The target is a nucleotidyltransferase family protein from Zobellella.

Target sequence: MIEWSLSERELVLSLLRRHLPPEIRVSVFGSRTKAGKSRPYSDLDLLLTGPDKIPRALLFQLEEAFEQSTLPYRVDIVDAHRISPSFLAAILEDGTELDWRATA

Starting minibinder sequence: QSPFELSPEEERIFEEMLRQLPGKRLSASQYYAVIYYYLENGLISDEAAFRLKRAARRYVRRLAQ

Backbone model:
Amino acid sequence: MIEWSLSERELVLSLLRRHLPPEIRVSVFGSRTKAGKSRPYSDLDLLLTGPDKIPRALLFQLEEAFEQSTLPYRVDIVDAHRISPSFLAAILEDGTELDWRATA
Amino acid sequence: QSPFELSPEEERIFEEMLRQLPGKRLSASQYYAVIYYYLENGLISDEAAFRLKRAARRYVRRLAQ
């Protein structure tokens, strides 16, 4: 469903596990969730949903981790609690939840 | 109206950002630093920051072609 390689997937999941507490849900939205709509360097758009607003320091740290990684495209990170309900609804219309946590 | 498109006010902000920044060789990350400064100081919303970052990436990619 998400248009990425297996190695890109593994890299993204490893960074999420390293940086996020397990209660945060992650969904992918934008062009990579739509068959045939992404380009090779299309952005990866992530929606993060915690019980409350995620501290900006954590969001910036995660974004920096992606920027310093070998991922060949940029990652946008959006906190569901920091955007309007109409923007959130538009994102969720086409979003795909990512099972990023370990099965332990 | 797509949530991914800049509003008219956001377009003005983007154009002003381009006009005031020195040089034409800035990376997307350099534009992000300006956008994050605005975000942290309450000058733009998280939604505006998302759209402005996307606009900056497209602008930089267009110049690289």
């Amino acid at each position: 469903m998400i248009e990425w390689s297996l190695s890109e997937r593994e890299l993204v999941l490893s960074l999420l596990r390293r940086h996020l507490p397990p209660e945060i849900r992650v969904s992918v939205f934008g062009s990579r969730t739509k068959a045939g709509k992404s380009r090779p360097y299309s952005d990866l758009d992530l929606l993060l949903t915690g019980p409350d607003k995620i501290p900006r320091a954590l969001l910036f740290q995660l974004e920096e981790a992606f920027e310093q990684s070998t991922l060949p495209y940029r990652v946008d990170i959006v906190d569901a609690h920091r955007i309007s309900p109409s923007f959130l609804a538009a994102i969720l219309e086409d979003g795909t939840e990512l099972d990023w946590r370990a099965t332990a | 109206q797509s949530p991914f498109e800049l509003s008219p006010e956001e377009e003005r902000i983007f154009e002003e950002m381009l006009r005031q920044l020195p040089g034409k060789r800035l990376s997307a990350s350099q534009y992000y630093a300006v956008i994050y400064y605005y975000l942290e100081n309450g000058l733009i919303s998280d939604e505006a920051a998302f759209r402005l970052k996307r606009a900056a990436r497209r602008y930089v990619r267009r110049l690289a072609q």

None of these binders has been made or assayed; all structures and effects on binding are computed predictions.

Problem. The starting design is the first baseline. Its R54, on helix 3, forms a salt bridge with the target's D45. What does R54→H do?

Solution. The prediction is essentially unchanged, and the baseline stays. Histidine hydrogen-bonds to the target's D43, D45 and D76, which may make up for the lost salt bridge.

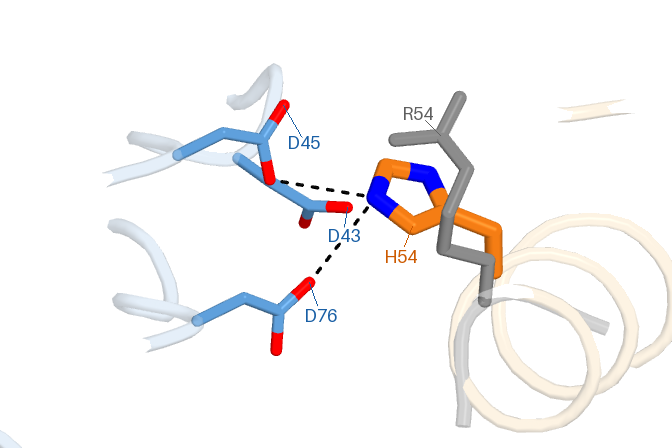
R54→H beside target D43, D45 and D76, with the old side chain gray, the new one orange and target residues blue. Each close-up shows one of several predicted models, with close polar atoms joined by dashes; only those that persist from model to model count as bonds in the text.

Problem. Suppose the arginine that pairs with target D45 becomes a larger aromatic residue. How does R54→Y fare?

Solution. It comes out behind in the prediction. Tyrosine finds no lasting partner, so the salt bridge apparently goes uncompensated.

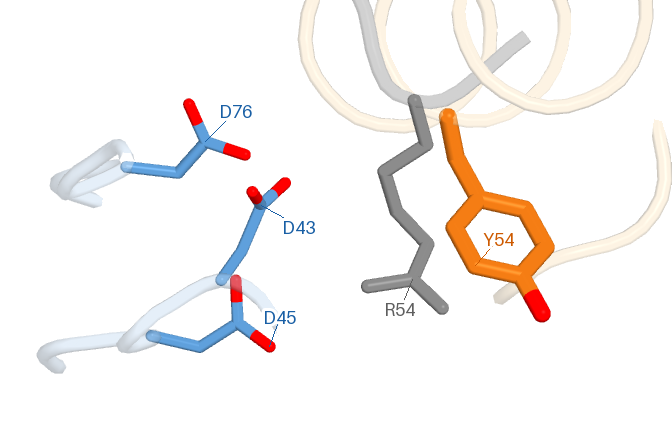
R54→Y with target D43, D45 and D76.

Problem. Next door, binder K53 forms salt bridges with target E63 and D76. What follows from reversing its charge with K53→E?

Solution. The edit is predicted to destabilize the complex. Glutamate pairs with target R74 but sits close to D76, and the binder's S29 and Y36 lose hydrogen bonds. Repulsion and lost bonds probably outweigh the new pairing.

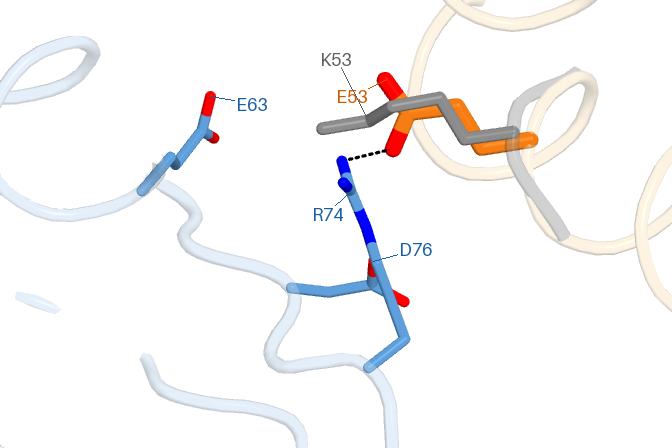
K53→E among target E63, R74 and D76.

Problem. Binder D46, on helix 3, makes a salt bridge with target R56 and rests against R82. What happens with D46→L?

Solution. The design falls far behind in the prediction. It has no reliable modelled placement on the target, so its contacts cannot be read, though losing the charge that pairs with R56 is a plausible cause.

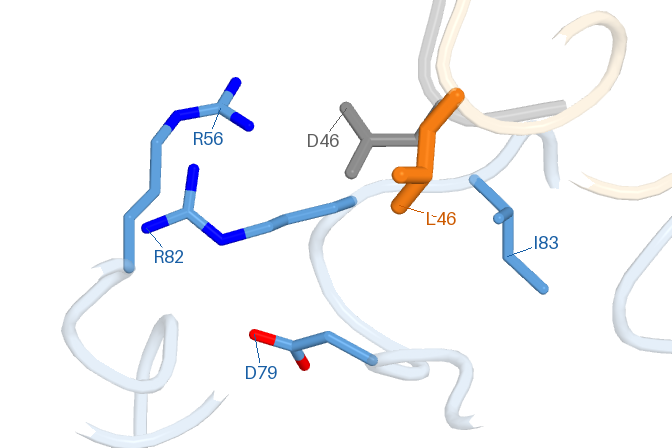
D46→L near target R56, D79, R82 and I83.

Problem. On binder helix 2, A28 only grazes target R74. What is the effect of A28→T?

Solution. Predicted stability is about the same, so alanine stays. The larger threonine does lean on R74, but that contact seems to add little.

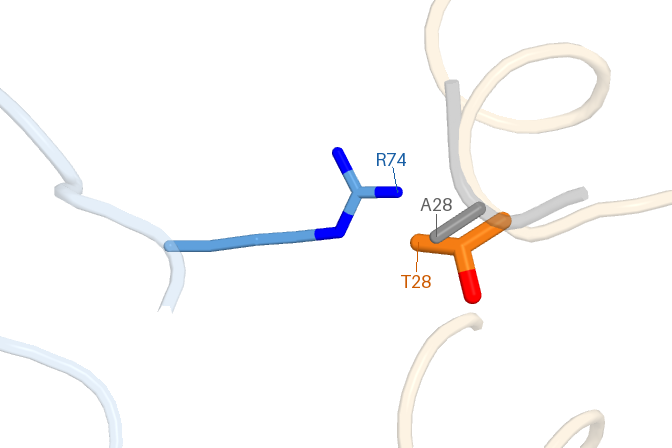
A28→T beside target R74.

Problem. Binder E47, on helix 3, hydrogen-bonds to the side chain and backbone of target S84 and lies against F87. Where does E47→N leave the design?

Solution. It comes out level in the prediction and is not adopted. Asparagine preserves those contacts, while elsewhere binder R54 gains a salt bridge to target D43, and binder S29 and Y32 let go of target R74. Hydrogen bonding may matter more than negative charge at position 47.

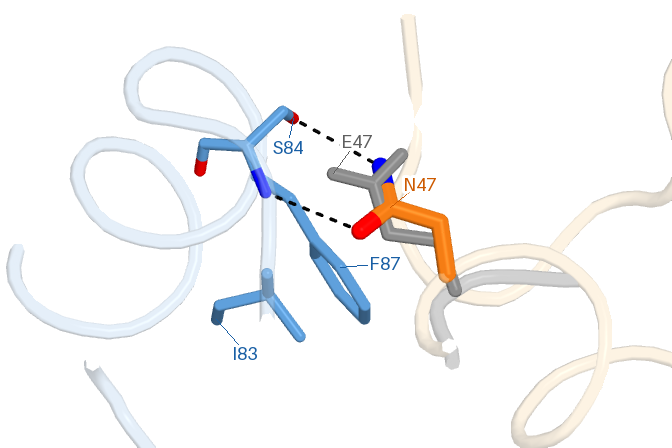
E47→N with target I83, S84 and F87.

Problem. Farther along helix 3, binder Y59 has no persistent contact with the target. What does Y59→R bring?

Solution. The prediction hardly moves, and the baseline holds. Arginine finds no partner either, presumably because the position lies outside the interface.

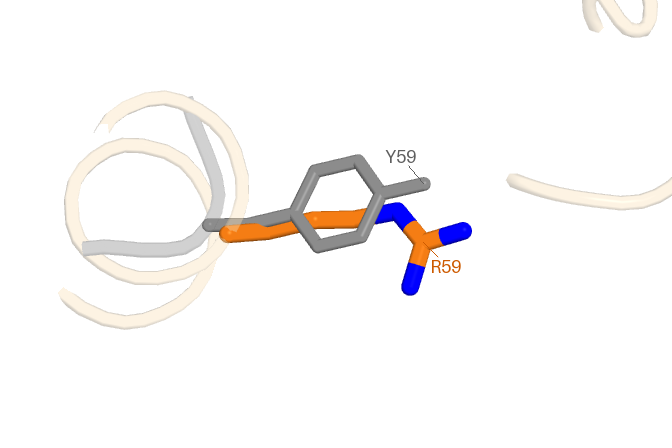
Y59→R, with no target residue near enough to draw.

Problem. Binder Y36, on helix 2, lies against target E63 and hydrogen-bonds to it. How does the complex respond to Y36→N?

Solution. This step is predicted to stabilize the complex, and it becomes the baseline. Asparagine keeps the hydrogen bond and touches target F60. Binder L39 now reaches F60 too, binder P3 meets target I91, and binder Y32 shifts from target R74 to E67, although binder S29 loses its bond to R74. The smaller side chain may let the helix settle more snugly.

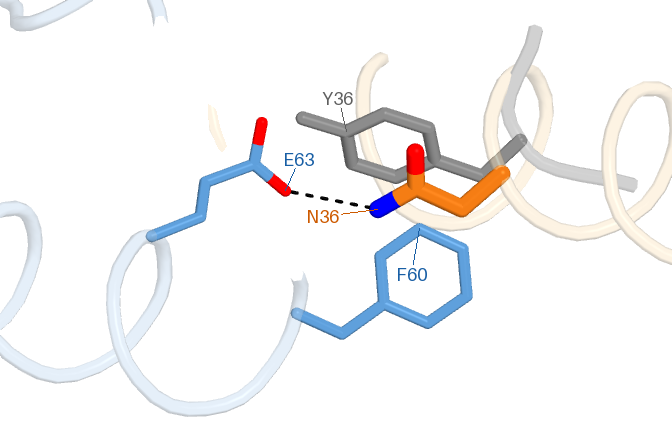
Y36→N beside target F60 and E63.

Problem. With N36 in place, binder D46 still pairs with target R56 and touches R82. What comes of D46→Q?

Solution. A large destabilization is predicted. Glutamine contacts target R82 and I83 but makes no salt bridge, and binder R54 loses its links to target D43 and D76. A neutral polar group appears to be a poor substitute for this aspartate.

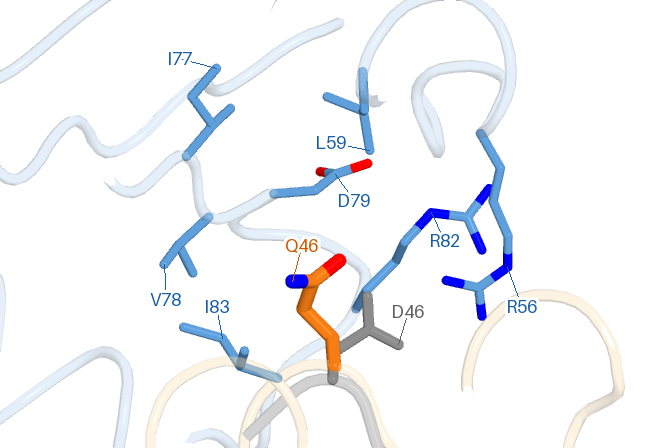
D46→Q amid target residues including R56, R82 and I83.

Problem. Binder N41, on helix 2, makes no sustained contact with the target. What should we expect from N41→R?

Solution. The two designs are roughly tied in the prediction, so asparagine remains. Even the long arginine fails to engage the target, which likely explains the indifference.

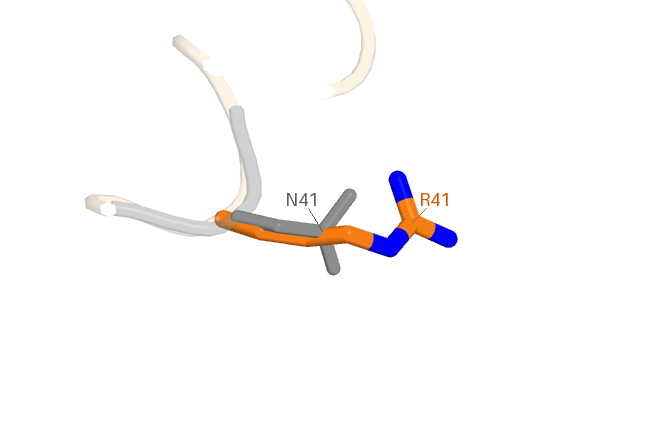
N41→R, with no target residue within drawing distance.

Problem. Binder F50, on helix 3, nestles among target F29, D76, V78 and F87. What does F50→V do to the complex?

Solution. It is predicted to destabilize it severely. Valine merely brushes V78 and F87. Although hydrophobic, it is probably too short to fill the space the ring occupies.

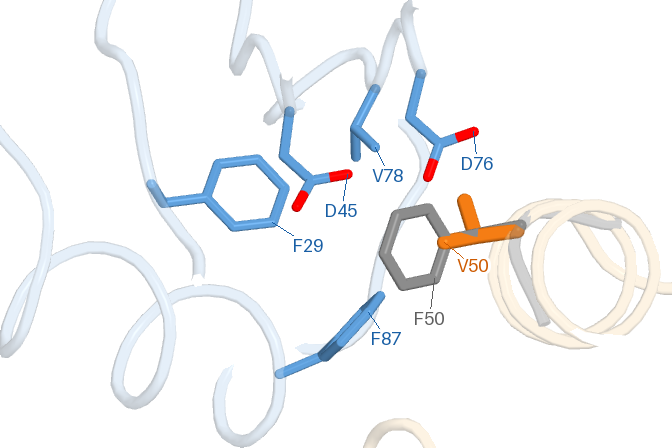
F50→V with target F29, D45, D76, V78 and F87.

Problem. The edit D46→E adds a methylene group to the binder residue that pairs with target R56 and touches R82. How does it compare with the baseline?

Solution. It comes out far behind in the prediction. Glutamate retains both interactions, and only the contact between binder P3 and target I91 disappears, so the contacts do not explain a drop this large. Taken with leucine and glutamine, it suggests that this site needs aspartate's short reach as well as its charge.

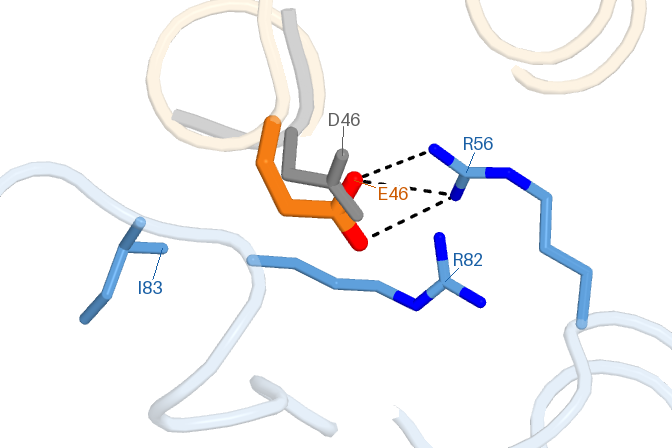
D46→E near target R56, R82 and I83.

Problem. In this baseline, binder E47 hydrogen-bonds to target S84 and lies against I83 and F87. What is the result of E47→K?

Solution. The complex is predicted to be much less stable. Of those contacts, lysine keeps only F87. Since asparagine preserves the S84 bonds and is tolerated in the starting design, the likely trouble is that lysine's charged amine cannot accept hydrogen bonds.

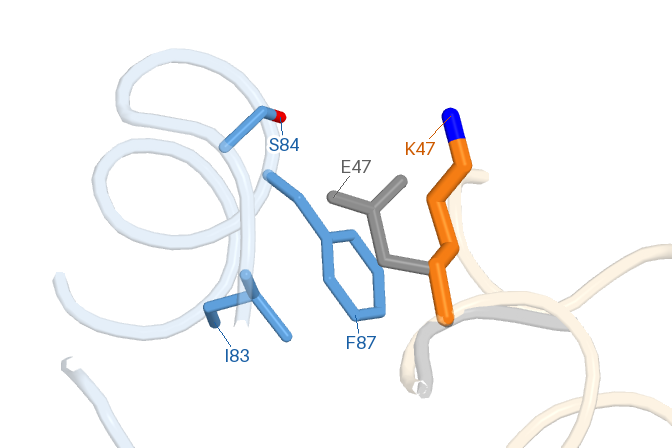
E47→K beside target I83, S84 and F87.

Problem. Binder R54 now forms salt bridges with target D43, D45 and D76. How does R54→Y fare in this setting?

Solution. The prediction puts it far behind. Tyrosine again holds on to nothing, and new hydrogen bonds from binder S29 and Y32 do not rescue the design. The penalty may be steeper than before because arginine is more fully engaged with the acidic patch in this baseline.

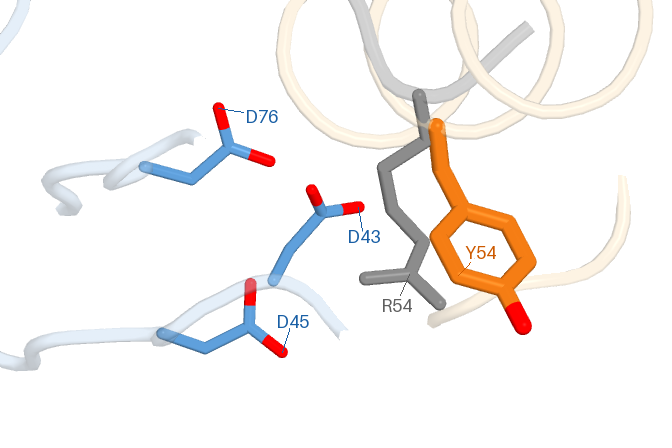
R54→Y in the N36 baseline, with target D43, D45 and D76.

Problem. Consider again binder F50, whose ring meets target F29, D76, V78 and F87. Where does F50→L land?

Solution. It lands behind the baseline in the prediction, though by less than valine. Leucine keeps D76, V78 and F87 but misses F29, and binder P3 slips off target A90 and I91. The order of phenylalanine, leucine and valine suggests that the site rewards being filled.

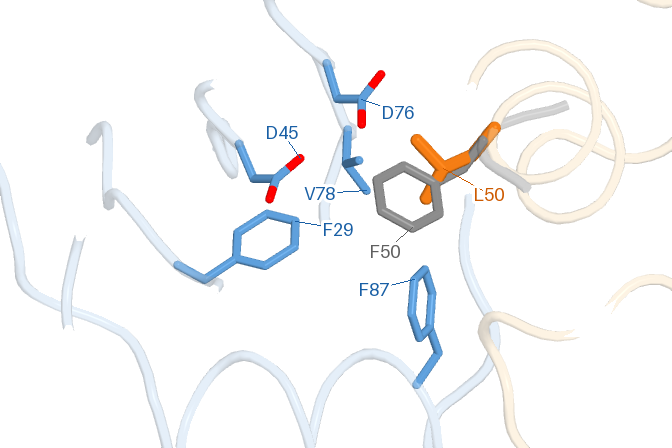
F50→L among target F29, D45, D76, V78 and F87.

Problem. Binder Y32, on helix 2, rests against target E63 and E67. What happens when Y32→F removes its hydroxyl?

Solution. This edit is predicted to destabilize the complex greatly. The ring keeps the same neighbours, and the only loss is binder P3's contact with target I91, so the contacts offer little explanation. Perhaps a wholly nonpolar side chain sits poorly in such charged surroundings.

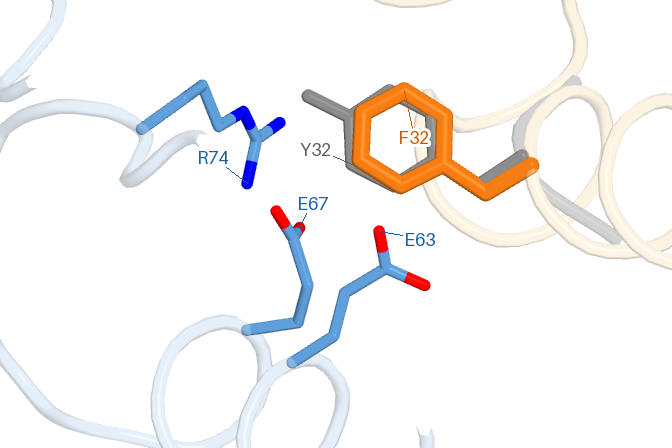
Y32→F with target E63, E67 and R74.

Problem. The same binder tyrosine, lying against target E63 and E67, can also be exchanged for an acid. What does Y32→E do?

Solution. It comes out ahead in the prediction and joins N36 in the baseline. Glutamate forms a salt bridge with target R74, while binder R57 comes close to that same positive residue. The new pairing probably outweighs any repulsion between the arginines, and it fits a preference for a polar tip at position 32.

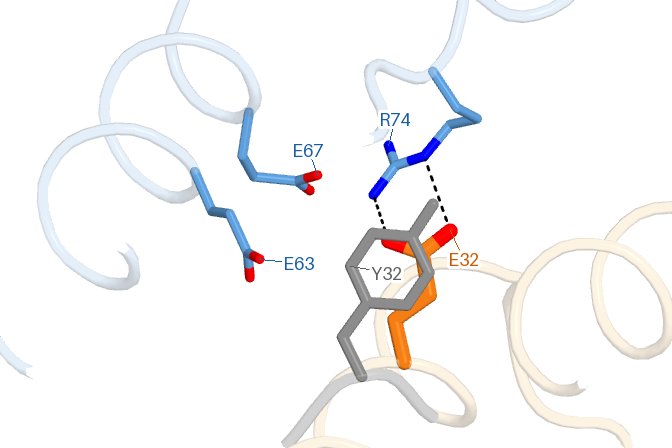
Y32→E beside target E63, E67 and R74.

Problem. Binder N36 touches target F60 and hydrogen-bonds to E63. What follows from N36→K?

Solution. The step is predicted to destabilize the complex, so asparagine stays. Lysine still meets F60 but loses the bond to E63 and forms no salt bridge in its place; binder R54 also parts from target D76. An opposite charge seems to be of little use if the side chain does not place it by its partner.

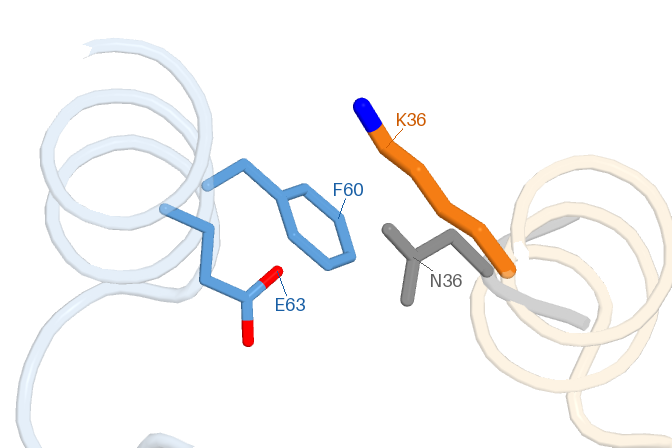
N36→K near target F60 and E63.

The best design overall carries Y36→N and Y32→E. It comes out far ahead of the start in the prediction, and its interface is modelled with confidence.

Final sequence: QSPFELSPEEERIFEEMLRQLPGKRLSASQYEAVINYYLENGLISDEAAFRLKRAARRYVRRLAQ

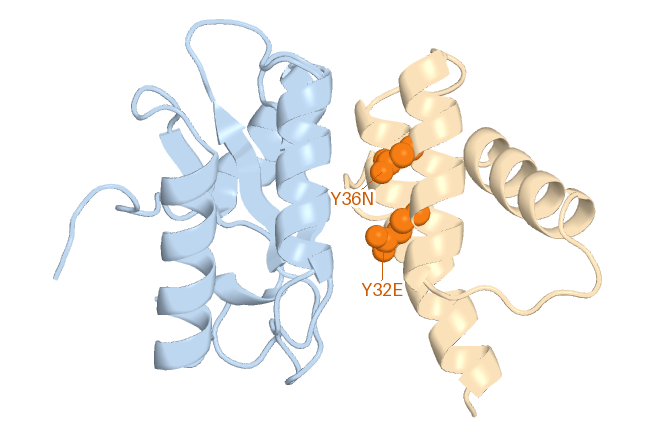
The final complex, with the target pale blue, the binder pale orange and the side chains from Y32→E and Y36→N as orange spheres.

What, then, does this target want from a binder? The predictions favor a helix 3 that combines a bulky hydrophobic anchor with well-placed polar groups. Binder F50 fills the space by target F29, V78 and F87. Binder D46 pairs with target R56, and none of the replacements tried comes close. Position 47 appears to need a hydrogen-bond acceptor for target S84, such as glutamate or asparagine. Position 54 should engage target D43, D45 and D76, as arginine does and as histidine can in the starting design. Binder K53, R57 and R61 also meet the target's acids, though the last two are never varied here.

On helix 2, the source of both gains, the predictions favor glutamate at 32 to pair with target R74, and a compact asparagine at 36 to touch target F60 while bonding to E63. The edits tried at binder positions 28, 41 and 59 make little difference. The predictions argue against shrinking the anchor at 50, lengthening or neutralizing the acid at 46, and reversing the charge at 47 or 53, as well as against tyrosine at 54, phenylalanine at 32 and lysine at 36.